Tuning a nanobody against a RelE/ParE family toxin

The surface this nanobody covered was mostly helical, with a charged and polar stretch at one end and a hydrophobic patch that spread onto a neighbouring strand and loop. It belonged to a type II toxin-antitoxin system RelE/ParE family toxin from Gammaproteobacteria.

The target sequence was: MSKLVLVFVNGADDEFKKDLSRQAQEKFATDLAMMMDGLKPLSDSKPMSGLGKGVLELKKNGRPAYRCVYVIRNGTIYVLHAFSKTSNGTSKANETTIKSRYKSIP

The starting nanobody, 118 residues long, was: EVQLLESGGGEVQPGGSLRLSCAASGFTSSSGHNHWYRQAPGKQREWVSTIYLDSSKKYAESVKGRFTISRDNAKNTLYLQMSSLRAEDTAVYYCARIVFYDGIRTVWGQGTLVTVKP

The two are predicted to dock like this:
Amino acid sequence: MSKLVLVFVNGADDEFKKDLSRQAQEKFATDLAMMMDGLKPLSDSKPMSGLGKGVLELKKNGRPAYRCVYVIRNGTIYVLHAFSKTSNGTSKANETTIKSRYKSIP
Amino acid sequence: EVQLLESGGGEVQPGGSLRLSCAASGFTSSSGHNHWYRQAPGKQREWVSTIYLDSSKKYAESVKGRFTISRDNAKNTLYLQMSSLRAEDTAVYYCARIVFYDGIRTVWGQGTLVTVKP
């Protein structure tokens, strides 16, 4: 069965704990746990072009909106970045972080 | 130690109703999102319904309008009210909860059998 291991890359675990609301933490943790058990996430999962092959985002709409960015490689879910989204969309800082952490995974 | 215990399963005629309960014990942090899954014999486990921390709810398309998820936080109990039951609803029903503070993982109950007999 397709059980997956979960890894937070560099500072992504601190971001998950400190930069997400309680509701966003629980929504994305549910999605991650489902994927670890070989099930589909409940949140919409959208590809992110130009940030690395196979990079996807989980979305929580609202004010603020939240994102959890991940990639699955070799049986592992790598969480690359968790953050709140401004009304102006994904910032260059967020994209730089995602690209950098993507390049650091084995 | 954290535990989930489902109850309320049984046999019912098509069109009938059942109410499932899931009692939780041993959880030391705030309860998170709560879920119902089901597994028919020889099939993969499938998602049925979720109630989120903010009390918003989601349902699988196959049960929308027939099943209602709810919870009683004071009793640490999750419910699934099932109505208009069909033969394809026959399955073992599992409750599940996500825990965070020792890594992200799912805690599963042992399941309760629902049989919809013709």

Residues are numbered sequentially along each chain, not by an antibody scheme. All structures and outcomes here were computed, so they are predictions that no measurement has checked. Each mutant was made from, and compared with, the best design so far, called the current lead.

The first mutant carried H33R in CDR1, the first binding loop, where the histidine lay against target Glu26 and Lys27 and hydrogen-bonded to both. Once H33R was introduced, predicted binding became neither tighter nor weaker. The arginine found no lasting partner, but binder Tyr52 and Leu53 picked up contacts with target Glu26, which may have offset the loss. Histidine stayed.

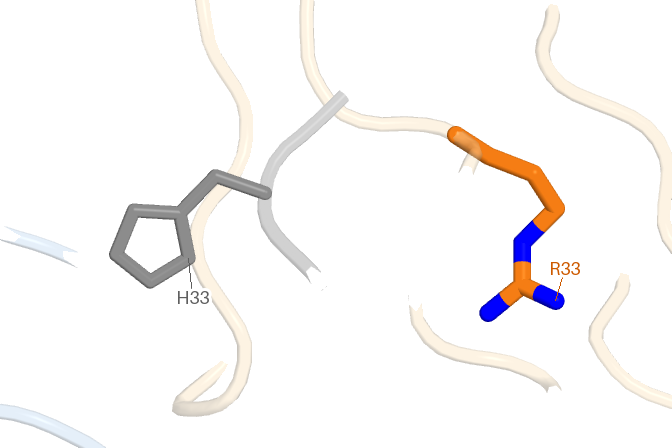
H33R, with the old binder laid onto the new pose and no target residue near enough to draw; close-ups show old side chains in gray, new ones in orange and target residues in blue. Only one of the repeated predictions is pictured each time, with dashes for its possible hydrogen bonds; some don't hold up in repeat predictions, and the text doesn't count them.

F100N replaced a CDR3 phenylalanine that rested on target Glu26 and Ala29. When it went in, what the model showed was tighter binding, and this became the current lead. The asparagine only grazed target Phe16. Binder Tyr52 and Leu53 gained contacts with target Glu26 while binder His33 lost some of its own, so removing the bulky ring may have let the loops settle differently.

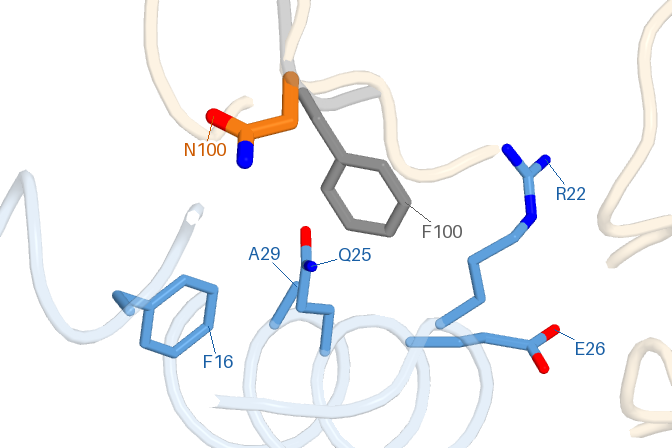
F100N beside target Phe16, Arg22, Gln25, Glu26 and Ala29.

Next came G32Y and H33D in CDR1, with L53I in CDR2. In the current lead, the glycine brushed target Glu26, the histidine had no stable contact, and the leucine leaned on Glu26 and made a backbone hydrogen bond to it. The sequence containing all three was predicted to bind more tightly and took over as the lead. Each new residue touched target Glu26, the aspartate adding a backbone hydrogen bond despite their like charges. Binder Ile53 also reached target Arg22 and Gln23, and the backbone of binder Ser31 bonded to that arginine. Fuller coverage of this helix may explain the gain, though no single substitution could be credited.

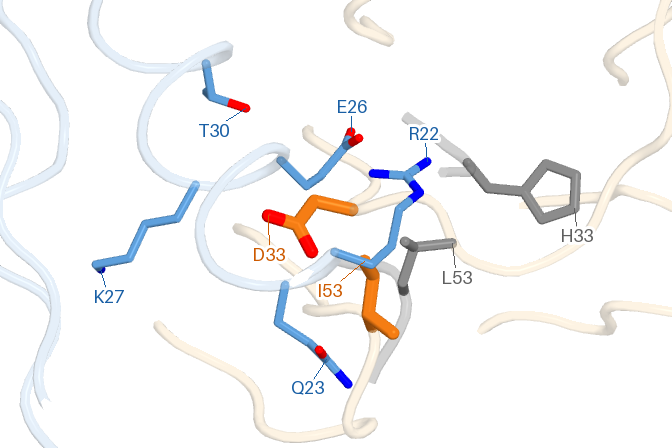
L53I and H33D with target Arg22, Gln23, Glu26, Lys27 and Thr30.

D33H and I53L restored the original residues facing target Glu26, while I98V shortened a CDR3 side chain lying over target Ala29, Thr30 and Ala33. The binder with this set was a weaker predicted hit than the current lead and was dropped. The valine kept the same neighbours and both restored residues still touched Glu26, but binder positions 31 and 33 lost their backbone hydrogen bonds, a plausible cost.

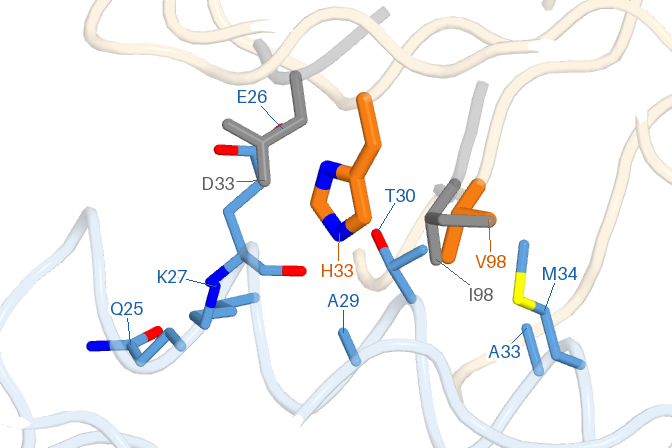
I98V and D33H near target Glu26, Ala29, Thr30 and Ala33.

S31G and D33N changed the residues whose backbones bonded to target Arg22 and Glu26, and N100S changed one with no regular partner. The computed outcome was a less stable complex, so the lead stood. The glycine lost the bond to Arg22, the asparagine bonded to target Thr30 and the Glu26 backbone, and the serine remained unengaged. A poorer fit of CDR1 seemed a likely cause.

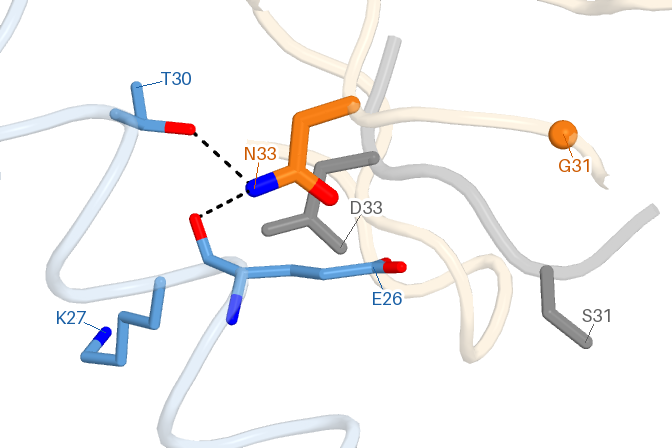
D33N and S31G with target Glu26, Lys27 and Thr30.

S31D put an acid in place of the serine whose backbone bonded to target Arg22. Once it was introduced, the nanobody was modelled as neither a tighter nor a weaker binder, and serine was retained. The bond survived and no salt bridge appeared, probably because this position met the target through its main chain.

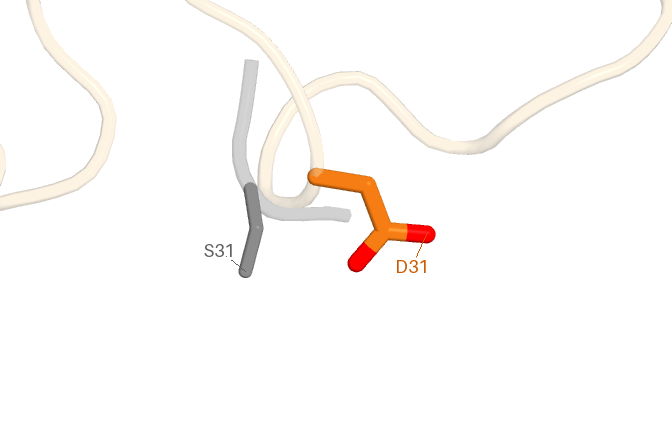
S31D, with no target residue close enough to draw.

Y32L, I98Y and T106K altered CDR1 and CDR3 together. The tyrosine had lain on target Glu26, the isoleucine had covered target Ala29, Thr30 and Ala33, and the threonine had touched target Met34 and hydrogen-bonded to target Asp37. With these substitutions, the prediction was far looser binding, and they were discarded. The nanobody could not be placed reliably, leaving no new contacts to read. A tyrosine at binder position 98 may have been too large to sit against the helix, but the other changes were also suspects.

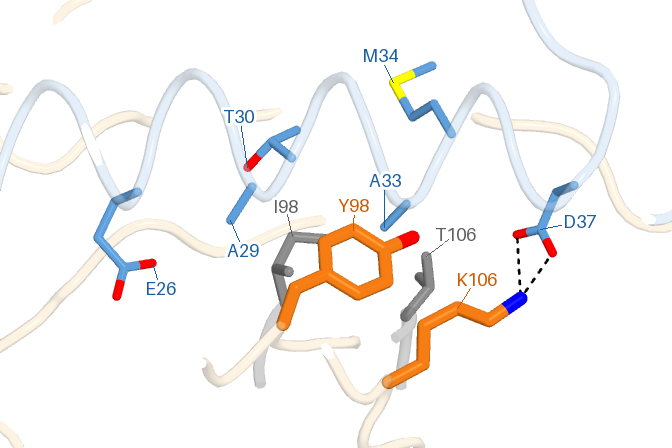
I98Y and T106K near target Ala29, Thr30, Ala33, Met34 and Asp37.

Another mutant combined H35N in CDR1 with I104M and R105F in CDR3. The histidine had rested on target Thr30, the isoleucine had nestled among target Leu6, Phe8, Phe16, Ala29 and Ala33, and the arginine had skimmed that last alanine. This sequence was expected to bind much more loosely and was not kept. The methionine still reached most of the hydrophobic patch, but the asparagine hardly met Thr30 and the phenylalanine found no partner. The binder also shifted, pulling its framework Tyr37 off target Met34 and Leu39, which suggested that the original residues had helped to seat it.

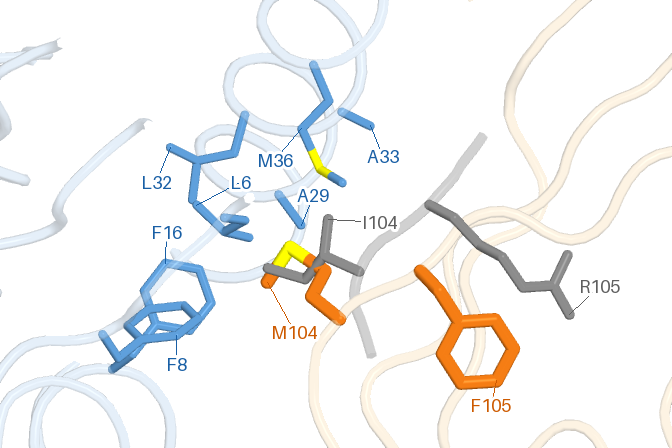
I104M and R105F with target Leu6, Phe8, Phe16, Ala29, Leu32 and Ala33.

D33N was then made alone, removing the charge from the aspartate that sat against target Glu26. The binder with D33N was a far weaker predicted hit than the current lead, so aspartate stayed. The asparagine still touched Glu26 and hydrogen-bonded to its backbone and to target Thr30. Relieving a like-charge pairing would normally be expected to help, and these local contacts did not explain the drop. Farther away, binder Gln44 let go of target Gly38 and Leu39, and binder Thr106 of target Met34, so the effect may have spread across the interface.

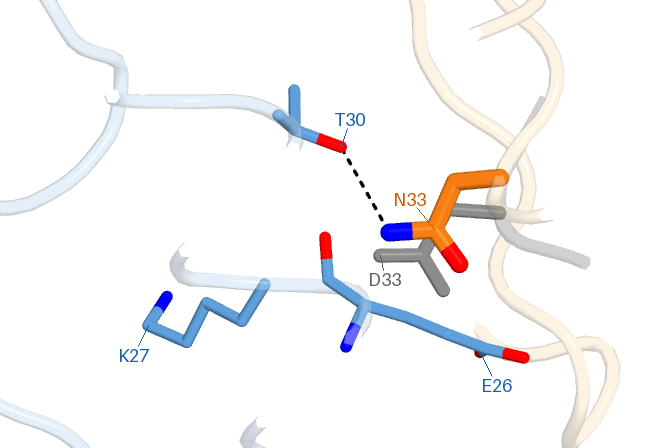
D33N beside target Glu26, Lys27 and Thr30.

Y32H, N34M and I98V followed. The tyrosine had leaned on target Glu26, the CDR1 asparagine had made no lasting contact, and the isoleucine had covered target Ala29, Thr30 and Ala33. The modelled outcome was a more stable complex, making this the current lead. Binder His32 both lay against Glu26 and hydrogen-bonded to it, the valine kept the isoleucine's partners, and binder Met34 stayed off the target. Binder Lys58 also bonded to the backbone of target Leu42, and binder Ile104 reached target Leu32. A ring that can donate a hydrogen bond suits a glutamate, though its share of the gain was not isolated.

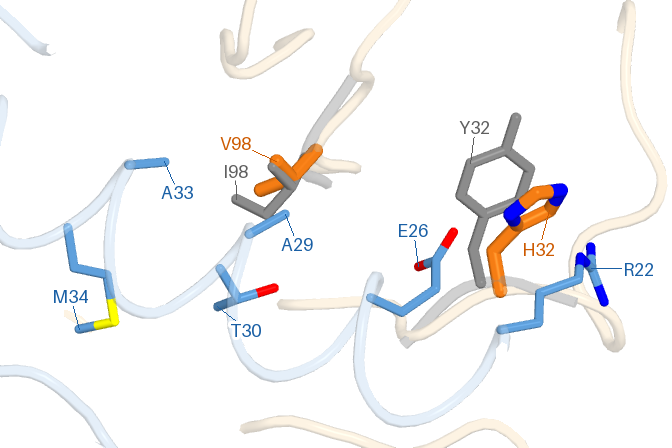
I98V and Y32H with target Arg22, Glu26, Ala29, Thr30 and Ala33.

D33R came with T50Y and I53S in CDR2. The aspartate's backbone had bonded to target Glu26, the threonine had just reached target Leu42, and the isoleucine had lain across target Gln23 and Glu26. Once these were introduced, the nanobody became a much weaker predicted binder, and the lead was unchanged. None of the new residues made a firm contact, and binder His35 lost its hold on target Thr30. The long arginine may have fitted poorly, while serine was probably too small to stand in for isoleucine.

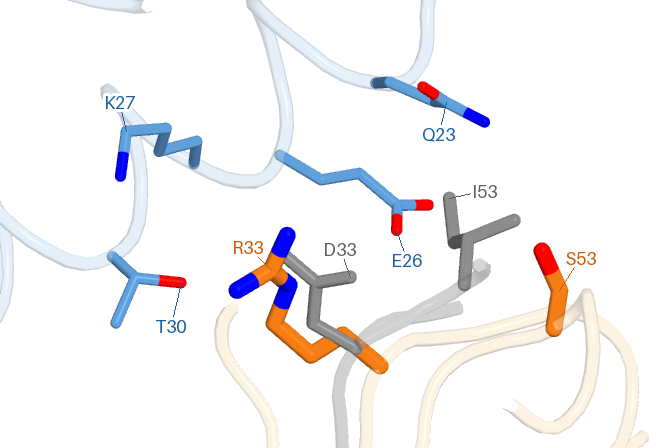
D33R and I53S near target Gln23, Glu26, Lys27 and Thr30.

H35Y, I53K and T106H involved all three loops. The histidine had hydrogen-bonded to target Thr30, the isoleucine had covered target Gln23 and Glu26, and the threonine by now only brushed target Ala33. When they went in, the model showed far looser binding, and the mutant was set aside. No dependable arrangement of the complex emerged, so crowding of Thr30 by the larger tyrosine was only one possible cause.

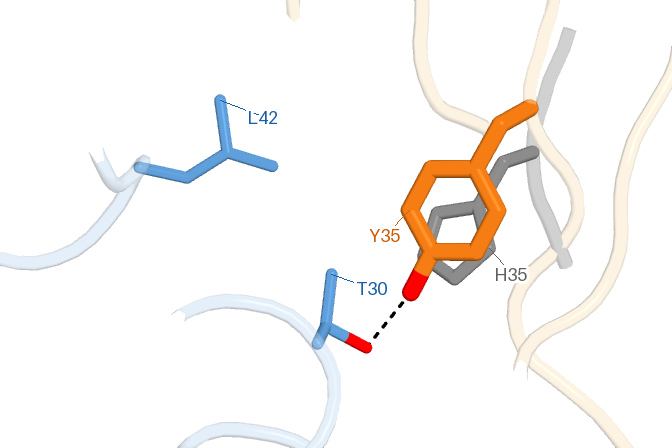
H35Y with target Thr30 and Leu42.

Y101G removed a CDR3 ring that had no consistent contact with the target. The sequence containing it was predicted to bind about as tightly as before and was not carried forward. The glycine made only glancing contact with target Lys17, and the ring had presumably contributed little to the interface.

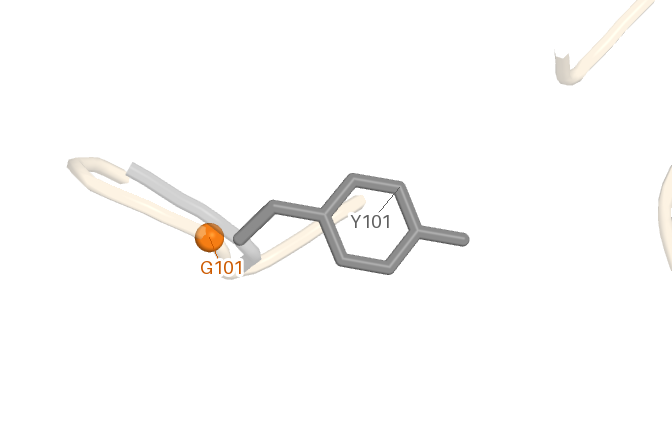
Y101G, with no target residue within drawing range.

S31G and D33N returned, this time with N100W. The serine and aspartate had made backbone bonds to target Arg22 and Glu26, and the asparagine had skimmed target Phe16 and Lys17. The binder with this trio was a weaker computed hit than the current lead and was not adopted. Both backbone bonds persisted, and the tryptophan spread over target Phe16, Gln25 and Ala29 and bonded to Glu26. However, binder Ile104 lost target Phe16 and binder Val98 lost target Thr30. The large ring may have displaced useful packing, though D33N could have been responsible by itself.

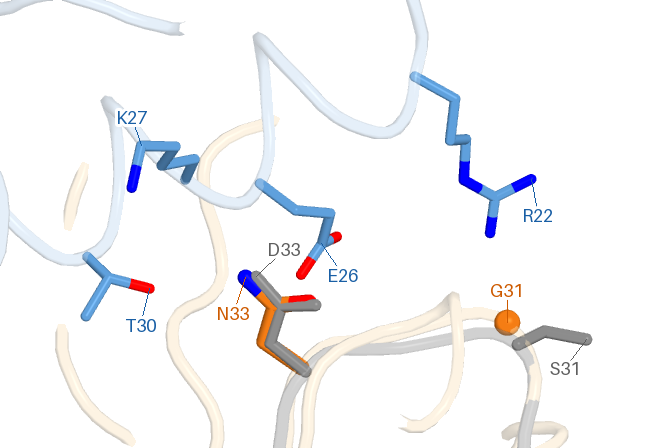
D33N and S31G near target Arg22, Glu26, Lys27 and Thr30.

S55G trimmed a CDR2 serine that had no settled partner on the target. The predicted outcome was a complex of about the same stability, and the lead kept its serine. The glycine was equally unengaged, as would be expected of a position outside the interface.

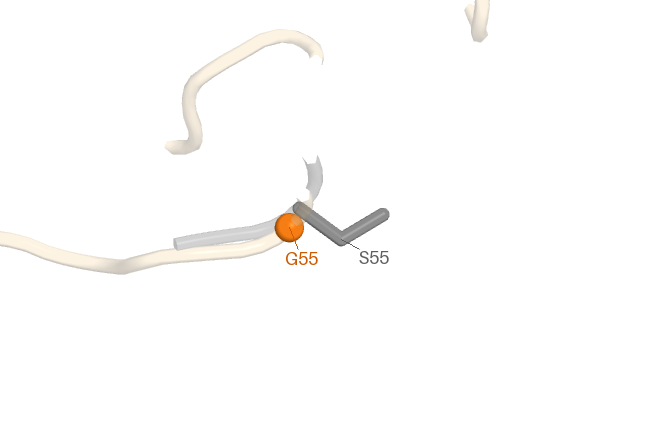
S55G, with no target residue near enough to show.

S31D, H32Y and D33L rewrote the CDR1 stretch in which the serine hydrogen-bonded to target Arg22 and the histidine and aspartate to target Glu26. Once they were introduced, predicted binding became weaker, and the lead held. The backbone bond at binder position 31 survived, but the tyrosine merely rested on Glu26. The leucine lay against target Thr30, which lost its hydrogen bond to binder His35. Since S31D alone had been neutral in an earlier lead, the lost polar contacts were the likelier cause.

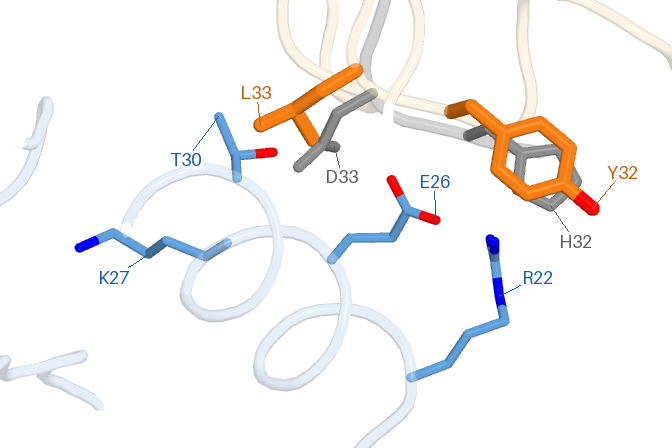
D33L and H32Y with target Arg22, Glu26, Lys27 and Thr30.

S31G, H32G and D33N changed the same residues facing target Arg22 and Glu26. With these in place, what the model showed was far looser binding, and the mutant was rejected. Binder positions 31 and 33 kept their backbone bonds, but binder Gly32 scarcely reached Glu26. Adjacent glycines may have made the loop too flexible, on top of losing the histidine ring and the aspartate.

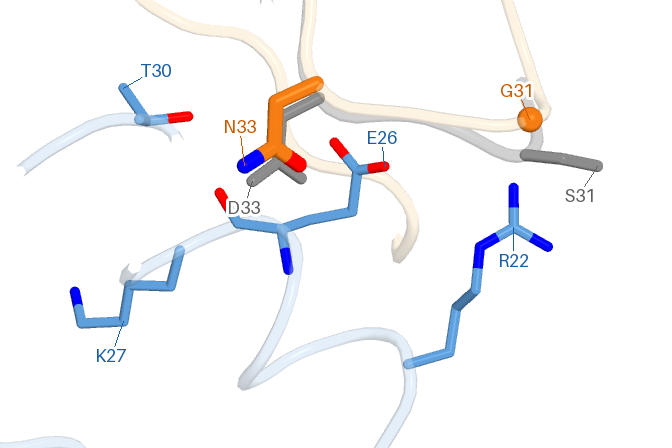
D33N and S31G beside target Arg22, Glu26, Lys27 and Thr30.

The best design overall was the lead produced by Y32H, N34M and I98V. Relative to the start it carried G32H, H33D, N34M, L53I, I98V and F100N, and it was predicted to bind far better, with a confidently modelled interface.

Its sequence was: EVQLLESGGGEVQPGGSLRLSCAASGFTSSSHDMHWYRQAPGKQREWVSTIYIDSSKKYAESVKGRFTISRDNAKNTLYLQMSSLRAEDTAVYYCARVVNYDGIRTVWGQGTLVTVKP

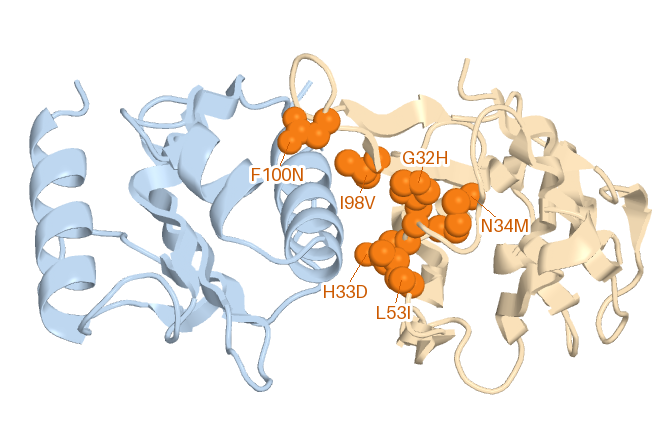
The whole final complex, with the target in pale blue, the binder in pale orange and side chains that differ from the start as orange spheres.

The predictions favored a binder that gathered around target Glu26, with a hydrogen-bonding histidine at position 32, aspartate at 33 and a hydrophobic isoleucine at 53. The aspartate was strongly preferred to asparagine despite the neighbouring negative charge. Binder position 31 held target Arg22 through its backbone and accepted serine or aspartate, while binder His35 engaged target Thr30. On the hydrophobic side, the favored designs had a compact branched residue at 98 over target Ala29 and Ala33, and isoleucine at 104 against target Leu6, Phe8 and Phe16. Binder Trp47 and Lys58 covered the edge at target Leu42.

At binder position 100 the predictions preferred asparagine to phenylalanine, and glycine at 55 or 101 made little difference. They argued most clearly against replacing binder Asp33. They also disfavored combinations that replaced binder His35, stripped the ring from position 32, put a polar residue at 53 or enlarged 98, although those changes were only seen in company with others.